# Refining an antibody Fv against a DUF4286 family protein

The target is a DUF4286 family protein from Bacteroidota, and the sequence used here may be a single domain of it.

Target sequence: MYIYNVTINIDETIHQEWLVWIENHIREMLATGRFLSARLIQVLVEEETGGVTYSIQYTADSRKSF

Starting antibody Fv: VH: QVQLKQSGPGLVQPGGSLSITCTVSGFTLTSGSIHWVRQSPGKGLEWLGVITSDGLAGYNTPFTSRLSINKDNSKSQVFFKMNSLQSNDTAIYYCARIDFFRGMAMHYWGQGTLVTVSA VL: DIQMTQSPVILSVSPGERVSFSCRASQSVSNFLHWYQQRTNGSPRLLIKYATTLESGIPSRFSGSGSGTDFTLSINSVESEDIADYYCQQTLQSPWTFGAGTKLELK

The two are predicted to dock like this:
Amino acid sequence: MYIYNVTINIDETIHQEWLVWIENHIREMLATGRFLSARLIQVLVEEETGGVTYSIQYTADSRKSF
Amino acid sequence: QVQLKQSGPGLVQPGGSLSITCTVSGFTLTSGSIHWVRQSPGKGLEWLGVITSDGLAGYNTPFTSRLSINKDNSKSQVFFKMNSLQSNDTAIYYCARIDFFRGMAMHYWGQGTLVTVSA
Amino acid sequence: DIQMTQSPVILSVSPGERVSFSCRASQSVSNFLHWYQQRTNGSPRLLIKYATTLESGIPSRFSGSGSGTDFTLSINSVESEDIADYYCQQTLQSPWTFGAGTKLELK
């Protein structure tokens, strides 16, 4: 089992719009049939530049799913 | 204005290959996904596959061995290629766009490309 | 795969009548159910997304209801421009699947 992780810091001014976008993007990634599941996780850290940090984790049963 | 324009109709001999270019305008290919759907008398509307904003392609199981979807973001073009066509592949082929800001429905469709596989 | 079953195959009505289109899923699709209209020689056109939400630019005489496995599209007063085929689609689970459609015609 493999985990593909993307970590991203989202500027506060686009945060709510990005949440709508990323939820649909995650579902499109699942629609490819390449991943078993996905999680969107807020990372509780203080960034020097501000913003909100997220980790997006996709699980797969093979490296070829990537 | 969002538009998807498909390359023109095709006549394909059995065992031949199909190539369709979907040219998009009014949005970027990195802001959403492009799906491919065909419509035939035998099977109606059939989902064929997707290319995501990141360029990852996925295919409906019956088509995995003979379908490829690619894109060129700088040219705003999506390329659909299918091999080994048979008479039951005769259909109208559509590209369609999902706007991730508006949900998971196909908001915009190309005009369709009629593909005829002659016996 | 999730099977989408539409009924009836054909609806024949007079202008101004109320009509309803049925769509059933073989397993729950939650609210990931969308309705499309396709006129003769046209591409599909999104009418309703997520079972109940009217797409921008679609007349208010169209409405959708249901969740889970049973869904309904309704036109409260049919107009001649509504002559078309109507399709439901689920987007909960890959592969995404469509119903076989219901044809609306005027008497």

HC and LC mark the antibody's heavy and light chains, and numbering runs sequentially along each chain shown. All structures and binding effects here are inferred by computation, not observed in experiments.

The starting design sits against a helical stretch of the target and the loop that follows it. In CDR-H3, HC F100, F101 and M104 cover the region from target E17 to E28. HC S33 and H35 hydrogen-bond to target E28, while HC S53 and D54 do the same to target H25. Further along CDR-H2, HC L56 and A57 reach the loop at target R34. The light chain meets target R27 through LC F32, and target A31 through LC S94 and W96.

Each candidate is built from, and compared with, the best design so far, called the parent sequence.

## 1. HC A57P

Predicted binding after HC A57P is essentially unchanged. This CDR-H2 position makes a backbone hydrogen bond to target R34 with either residue. Proline restricts the backbone and lacks an amide hydrogen, but the loop appears to tolerate both features. The parent sequence stays as it is.

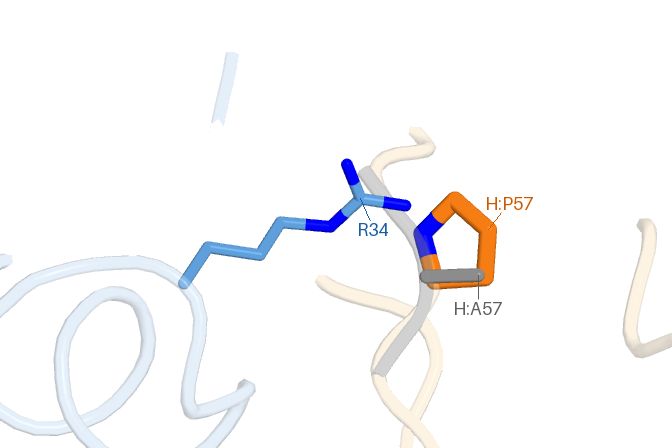
HC A57P beside target R34, with the old side chain in gray, the new one in orange and the target in blue. Only one of the repeated predictions is pictured each time, with dashes for its possible hydrogen bonds; the description keeps to bonds found in a majority of the models.

## 2. HC S53V/G58P

The HC S53V/G58P candidate is expected to bind far less tightly than the parent sequence. In CDR-H2, HC S53 hydrogen-bonds to target H25, and HC G58 only grazes target T32. The candidate cannot be placed reliably, so its contacts are unknown. Valine removes a hydroxyl, and proline forbids many backbone angles open to glycine. Either could be responsible, and neither is kept.

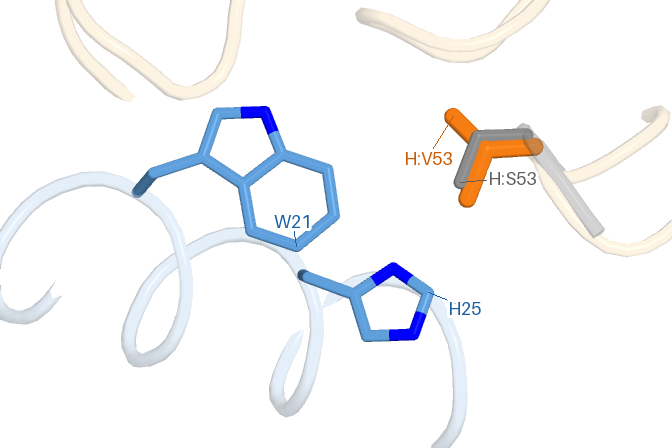
HC S53V overlaid on the parent's pose, with target W21 and H25.

## 3. HC A57P/M104D

Once HC A57P/M104D is introduced, the Fv becomes a tighter binder in the model. HC P57 retains the backbone bond to target R34. In CDR-H3, HC M104 lay against target N24, R27 and E28, whereas aspartate forms a salt bridge with target R27. Since HC A57P alone made little difference, this charge pairing is the likelier source of the gain.

The surroundings of target E28 also shift: it loses its hydrogen bond to HC S33, gains hydrogen bonds to HC S53 and rests against HC T52. Both replacements enter the parent sequence.

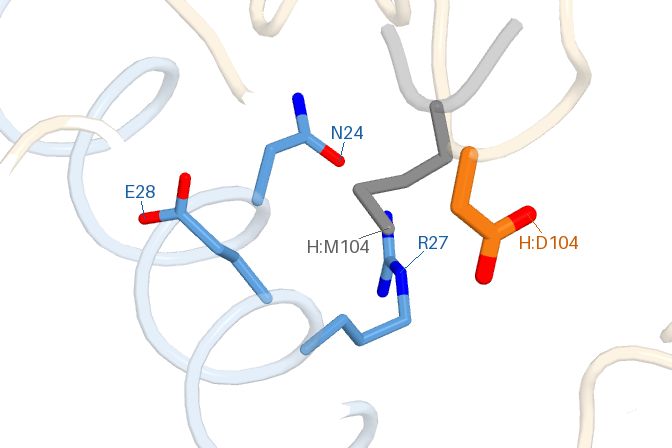
HC M104D with target N24, R27 and E28.

## 4. HC V50K/G58H and LC F32Y

Combining HC V50K/G58H with LC F32Y makes predicted binding much weaker. In the parent, HC V50 sits against target T32, HC G58 brushes the same residue, and LC F32 in CDR-L1 leans on target R27. No dependable pose emerges for the candidate. Lysine and histidine may crowd target T32, but their effects cannot be separated from that of the tyrosine. All are discarded.

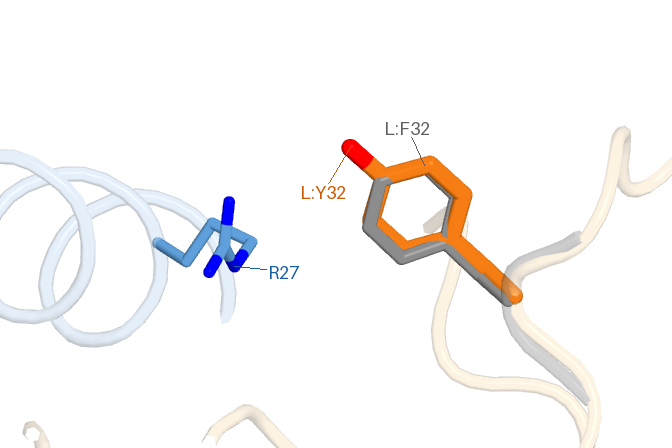
LC F32Y overlaid on the parent's pose, with target R27.

## 5. HC I51N/S53A

In computed binding, HC I51N/S53A underperforms the parent sequence, and its pose is uncertain. HC I51 has no lasting contact with the target, so asparagine might act by disturbing the support beneath CDR-H2. HC S53 hydrogen-bonds to target E28, partly through a hydroxyl that alanine lacks. Either explanation is plausible, and the parent stands.

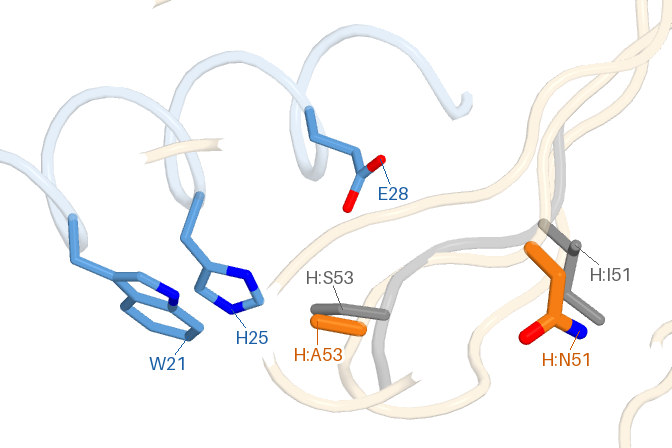
HC I51N/S53A with target W21, H25 and E28.

## 6. HC F101Y/R102G and LC Y50E

After HC F101Y/R102G and LC Y50E, the binder shows a predicted gain in affinity. The contacts do not explain it. HC F101 was lying against target V20 and W21, yet the tyrosine makes no steady contact in this model. HC position 102 in CDR-H3 and LC position 50 in CDR-L2 have none before or after.

Losing arginine and adding glutamate makes the Fv more negative, which might suit the neighborhood of target R27. No single replacement can be credited, and all three are carried forward.

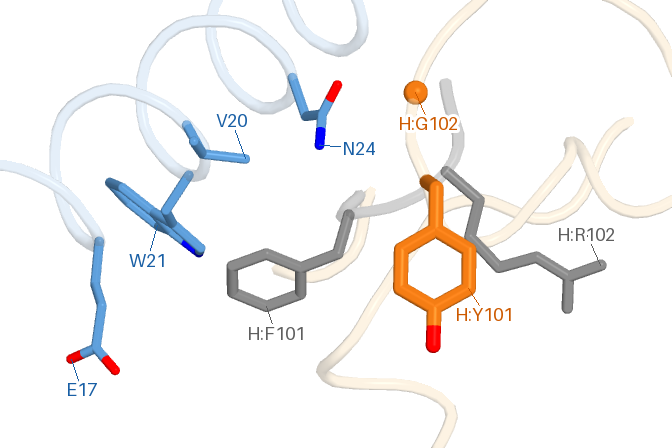
HC F101Y/R102G with target E17, V20, W21 and N24.

## 7. HC T52I

Modelled binding improves with HC T52I. Threonine at this CDR-H2 position touched only target E28, while isoleucine extends the contact to target M29 and T32. It keeps threonine's branched shape but is larger and nonpolar, which probably suits the methionine side chain and the methyl group of target T32. Elsewhere, HC Y101 now settles against target N24. This candidate becomes the parent sequence.

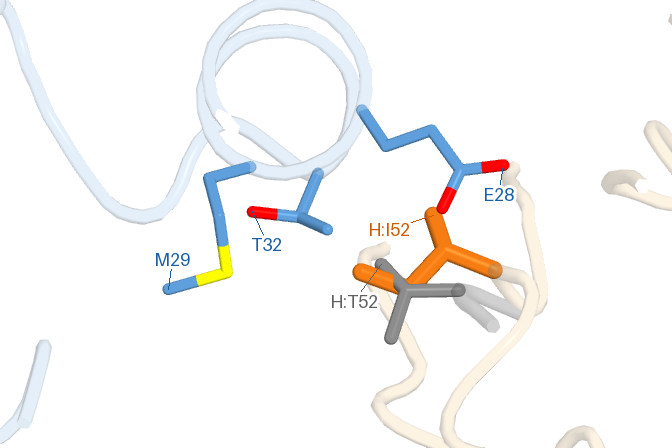
HC T52I with target E28, M29 and T32.

## 8. HC S33A

Taken alone, HC S33A is predicted to bind less tightly than the parent sequence. The serine in CDR-H1 has only a glancing contact with target E28 by this stage. Alanine lies against that residue and makes a backbone hydrogen bond to it.

However, HC F100 loses target W21, H25 and E28 and picks up target V20. The disrupted aromatic packing probably outweighs the local gain, so serine stays.

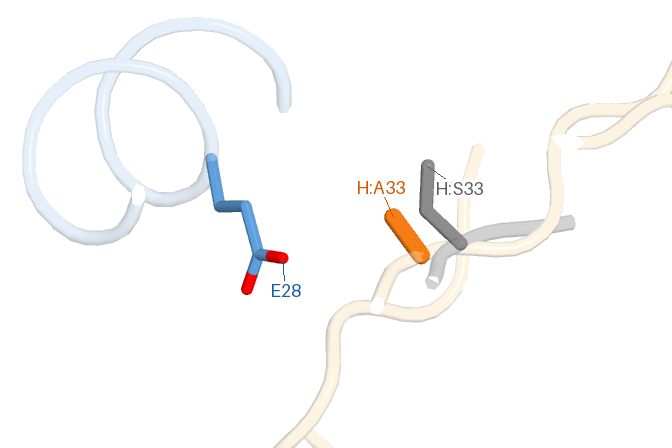
HC S33A with target E28.

## 9. HC I52V/Y101F

With HC I52V/Y101F, the Fv is expected to become a far weaker binder. The shorter valine keeps target E28 but no longer reaches target M29 or T32. In the current parent, HC Y101 covers target V20, W21 and N24, whereas phenylalanine makes no lasting contact.

HC S33 gains contact with target E28, but HC F100 loses both target H25 and E28. Each replacement is chemically modest, yet together they seem to loosen CDR-H2 and CDR-H3 at once. Neither is retained.

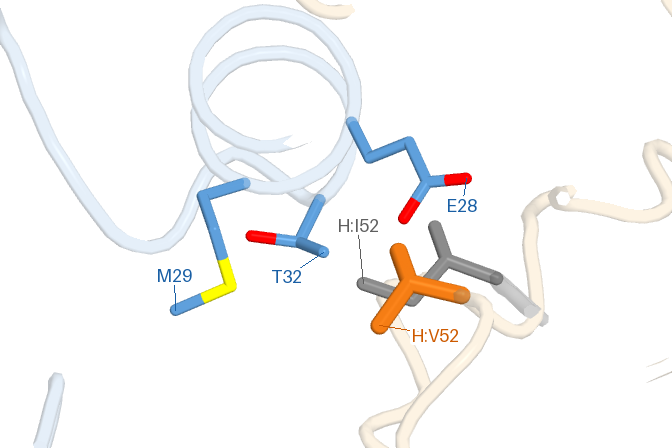
HC I52V with target E28, M29 and T32.

## 10. HC D54P and LC S94R

Pairing HC D54P with LC S94R makes computed binding much weaker. HC D54 now only skims target H25, and proline similarly skims target H25 and E28. In CDR-L3, LC S94 hydrogen-bonds to the backbone of target A31, while arginine merely rests against that residue. HC Y101 also loses target W21.

The missing hydrogen bond, the added positive charge or a stiffened CDR-H2 could each contribute. The parent is unchanged.

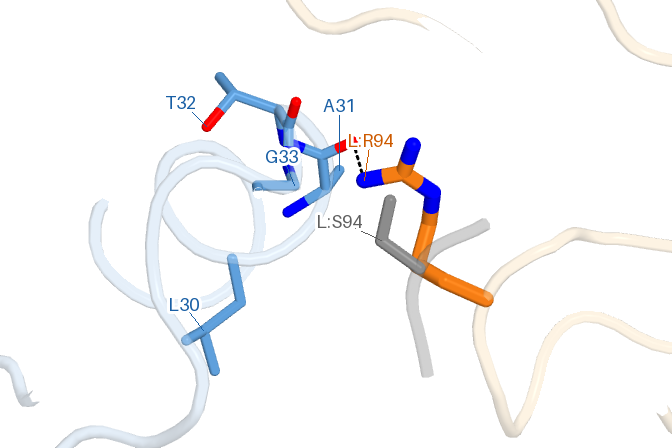
LC S94R with target L30, A31, T32 and G33.

## 11. HC D104Y

The predicted binding of HC D104Y falls far short of the parent's. Tyrosine lies against target R27 and E28 and hydrogen-bonds to the backbone of the latter, but it cannot form the salt bridge to target R27. HC Y101 also loses target W21 and N24.

As a lone replacement, this is good evidence that a small acidic side chain suits the position better than a bulky neutral one. Aspartate is kept.

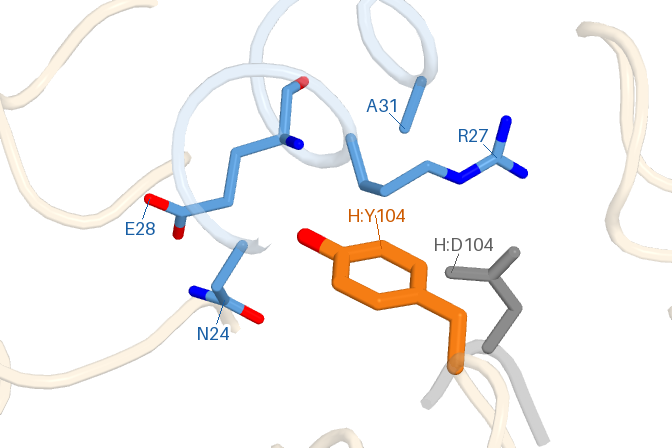
HC D104Y with target N24, R27, E28 and A31.

## 12. HC I52L/Y59R/D104N

After HC I52L/Y59R/D104N, the model shows a large loss in affinity and no trustworthy pose. Leucine moves the branch point of the side chain facing target E28, M29 and T32. Arginine adds positive charge where HC Y59 lightly touched target T32, and asparagine removes the charge paired with target R27. The result fits a need for that salt bridge without isolating it. The candidate is dropped.

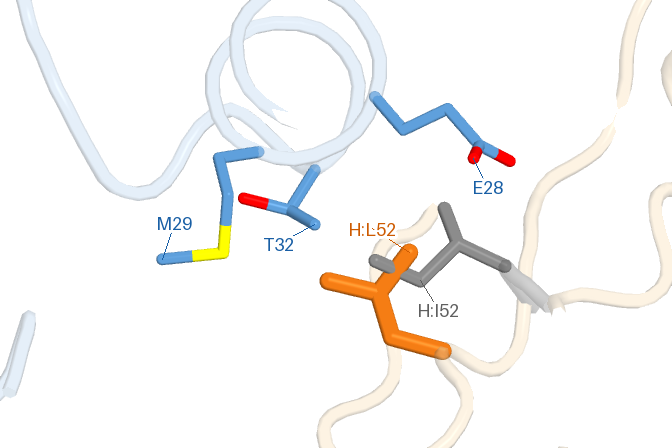
HC I52L with target E28, M29 and T32.

## 13. HC L56M/Y101V

Predicted binding is reduced after HC L56M/Y101V. Methionine preserves leucine's contacts with target M29 and R34 and adds target T32. Valine, however, loses the tyrosine's hold on target V20, W21 and N24, and HC F100 loses target H25. The thinner CDR-H3 packing looks the likelier cause, although neither replacement is tested alone. The parent remains.

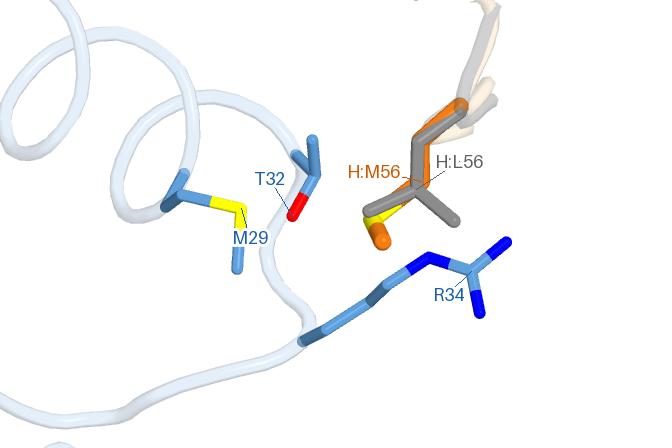
HC L56M with target M29, T32 and R34.

## 14. LC W96I

On its own, LC W96I is expected to bind about as tightly as the parent sequence. The CDR-L3 tryptophan touches target A31, and isoleucine makes no steady contact. This suggests that the ring's contact contributes little. With no clear gain, tryptophan stays.

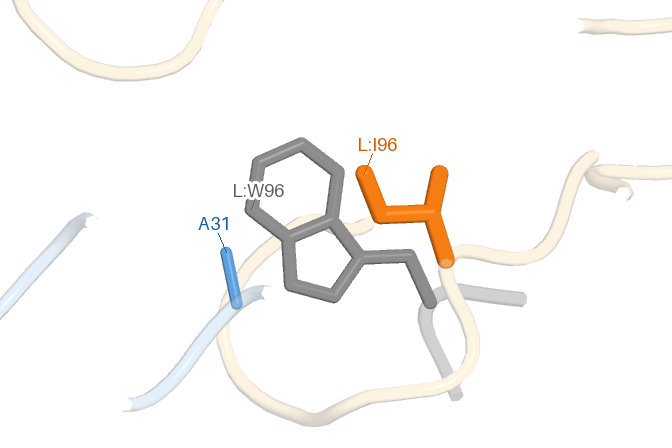
LC W96I with target A31.

## 15. HC I52F/Y101W

With HC I52F/Y101W, the Fv is predicted to become a much weaker binder, and no convincing pose is found. Both replacements enlarge side chains already in contact with the helix: HC I52 at target E28, M29 and T32, and HC Y101 at target V20, W21 and N24. Crowding at either site is a reasonable guess. Neither is adopted.

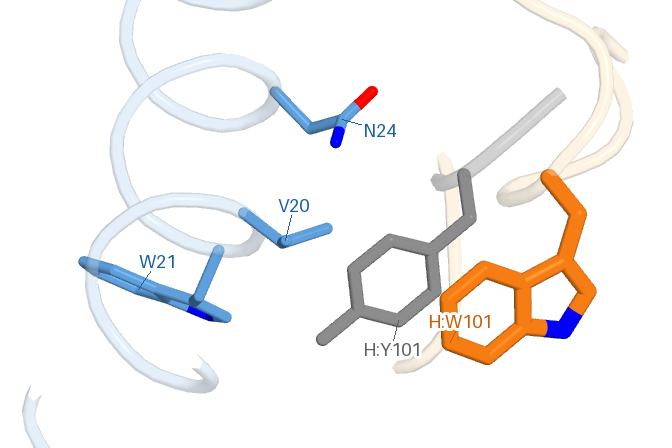
HC Y101W overlaid on the parent's pose, with target V20, W21 and N24.

## The resulting design

The best design is candidate 7, which carries HC T52I/A57P/F101Y/R102G/M104D and LC Y50E. It is predicted to bind far better than the starting design, and its interface is modelled with confidence.

Final sequence: VH: QVQLKQSGPGLVQPGGSLSITCTVSGFTLTSGSIHWVRQSPGKGLEWLGVIISDGLPGYNTPFTSRLSINKDNSKSQVFFKMNSLQSNDTAIYYCARIDFYGGDAMHYWGQGTLVTVSA VL: DIQMTQSPVILSVSPGERVSFSCRASQSVSNFLHWYQQRTNGSPRLLIKEATTLESGIPSRFSGSGSGTDFTLSINSVESEDIADYYCQQTLQSPWTFGAGTKLELK

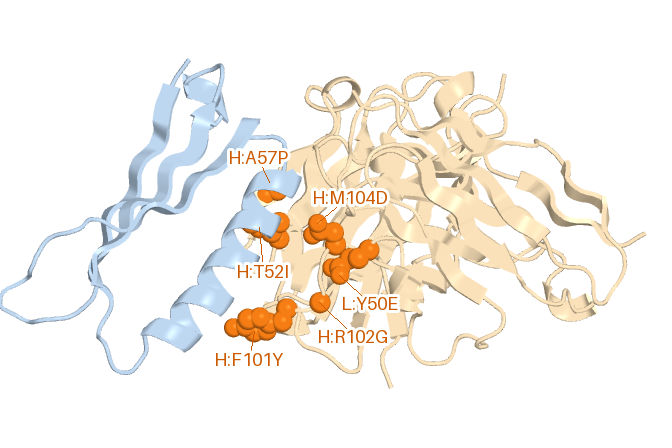
The whole final complex, with the target in pale blue, the binder in pale orange and the side chains that differ from the start as orange spheres.

## What this target wants from a binder

The predictions favor a binder that follows the helix from target V20 to T32, mainly with CDR-H2 and CDR-H3. The clearest preferences are aspartate at HC 104, paired with target R27, and isoleucine at HC 52, fitted against target E28, M29 and T32.

The best design also lays the aromatic rings of HC F100 and Y101 over the surface around target W21 and N24. Small polar side chains supply hydrogen bonds, from HC S53 to target E28 and from LC S94 to the backbone of target A31. Nonpolar HC V50 and L56 cover target T32, M29 and R34. These assignments are less certain, because none of these residues is replaced alone. HC 57 tolerates alanine or proline, and LC 96 tolerates tryptophan or isoleucine.

The predictions argue against giving up the charge at HC 104, replacing HC S33 with alanine, or pulling HC F100 and Y101 away from the helix. Combinations that alter HC I52 or HC S53, or that add positive charge near target A31 and T32, also fare poorly. A new local contact is not enough if the packing along the rest of the helix is lost.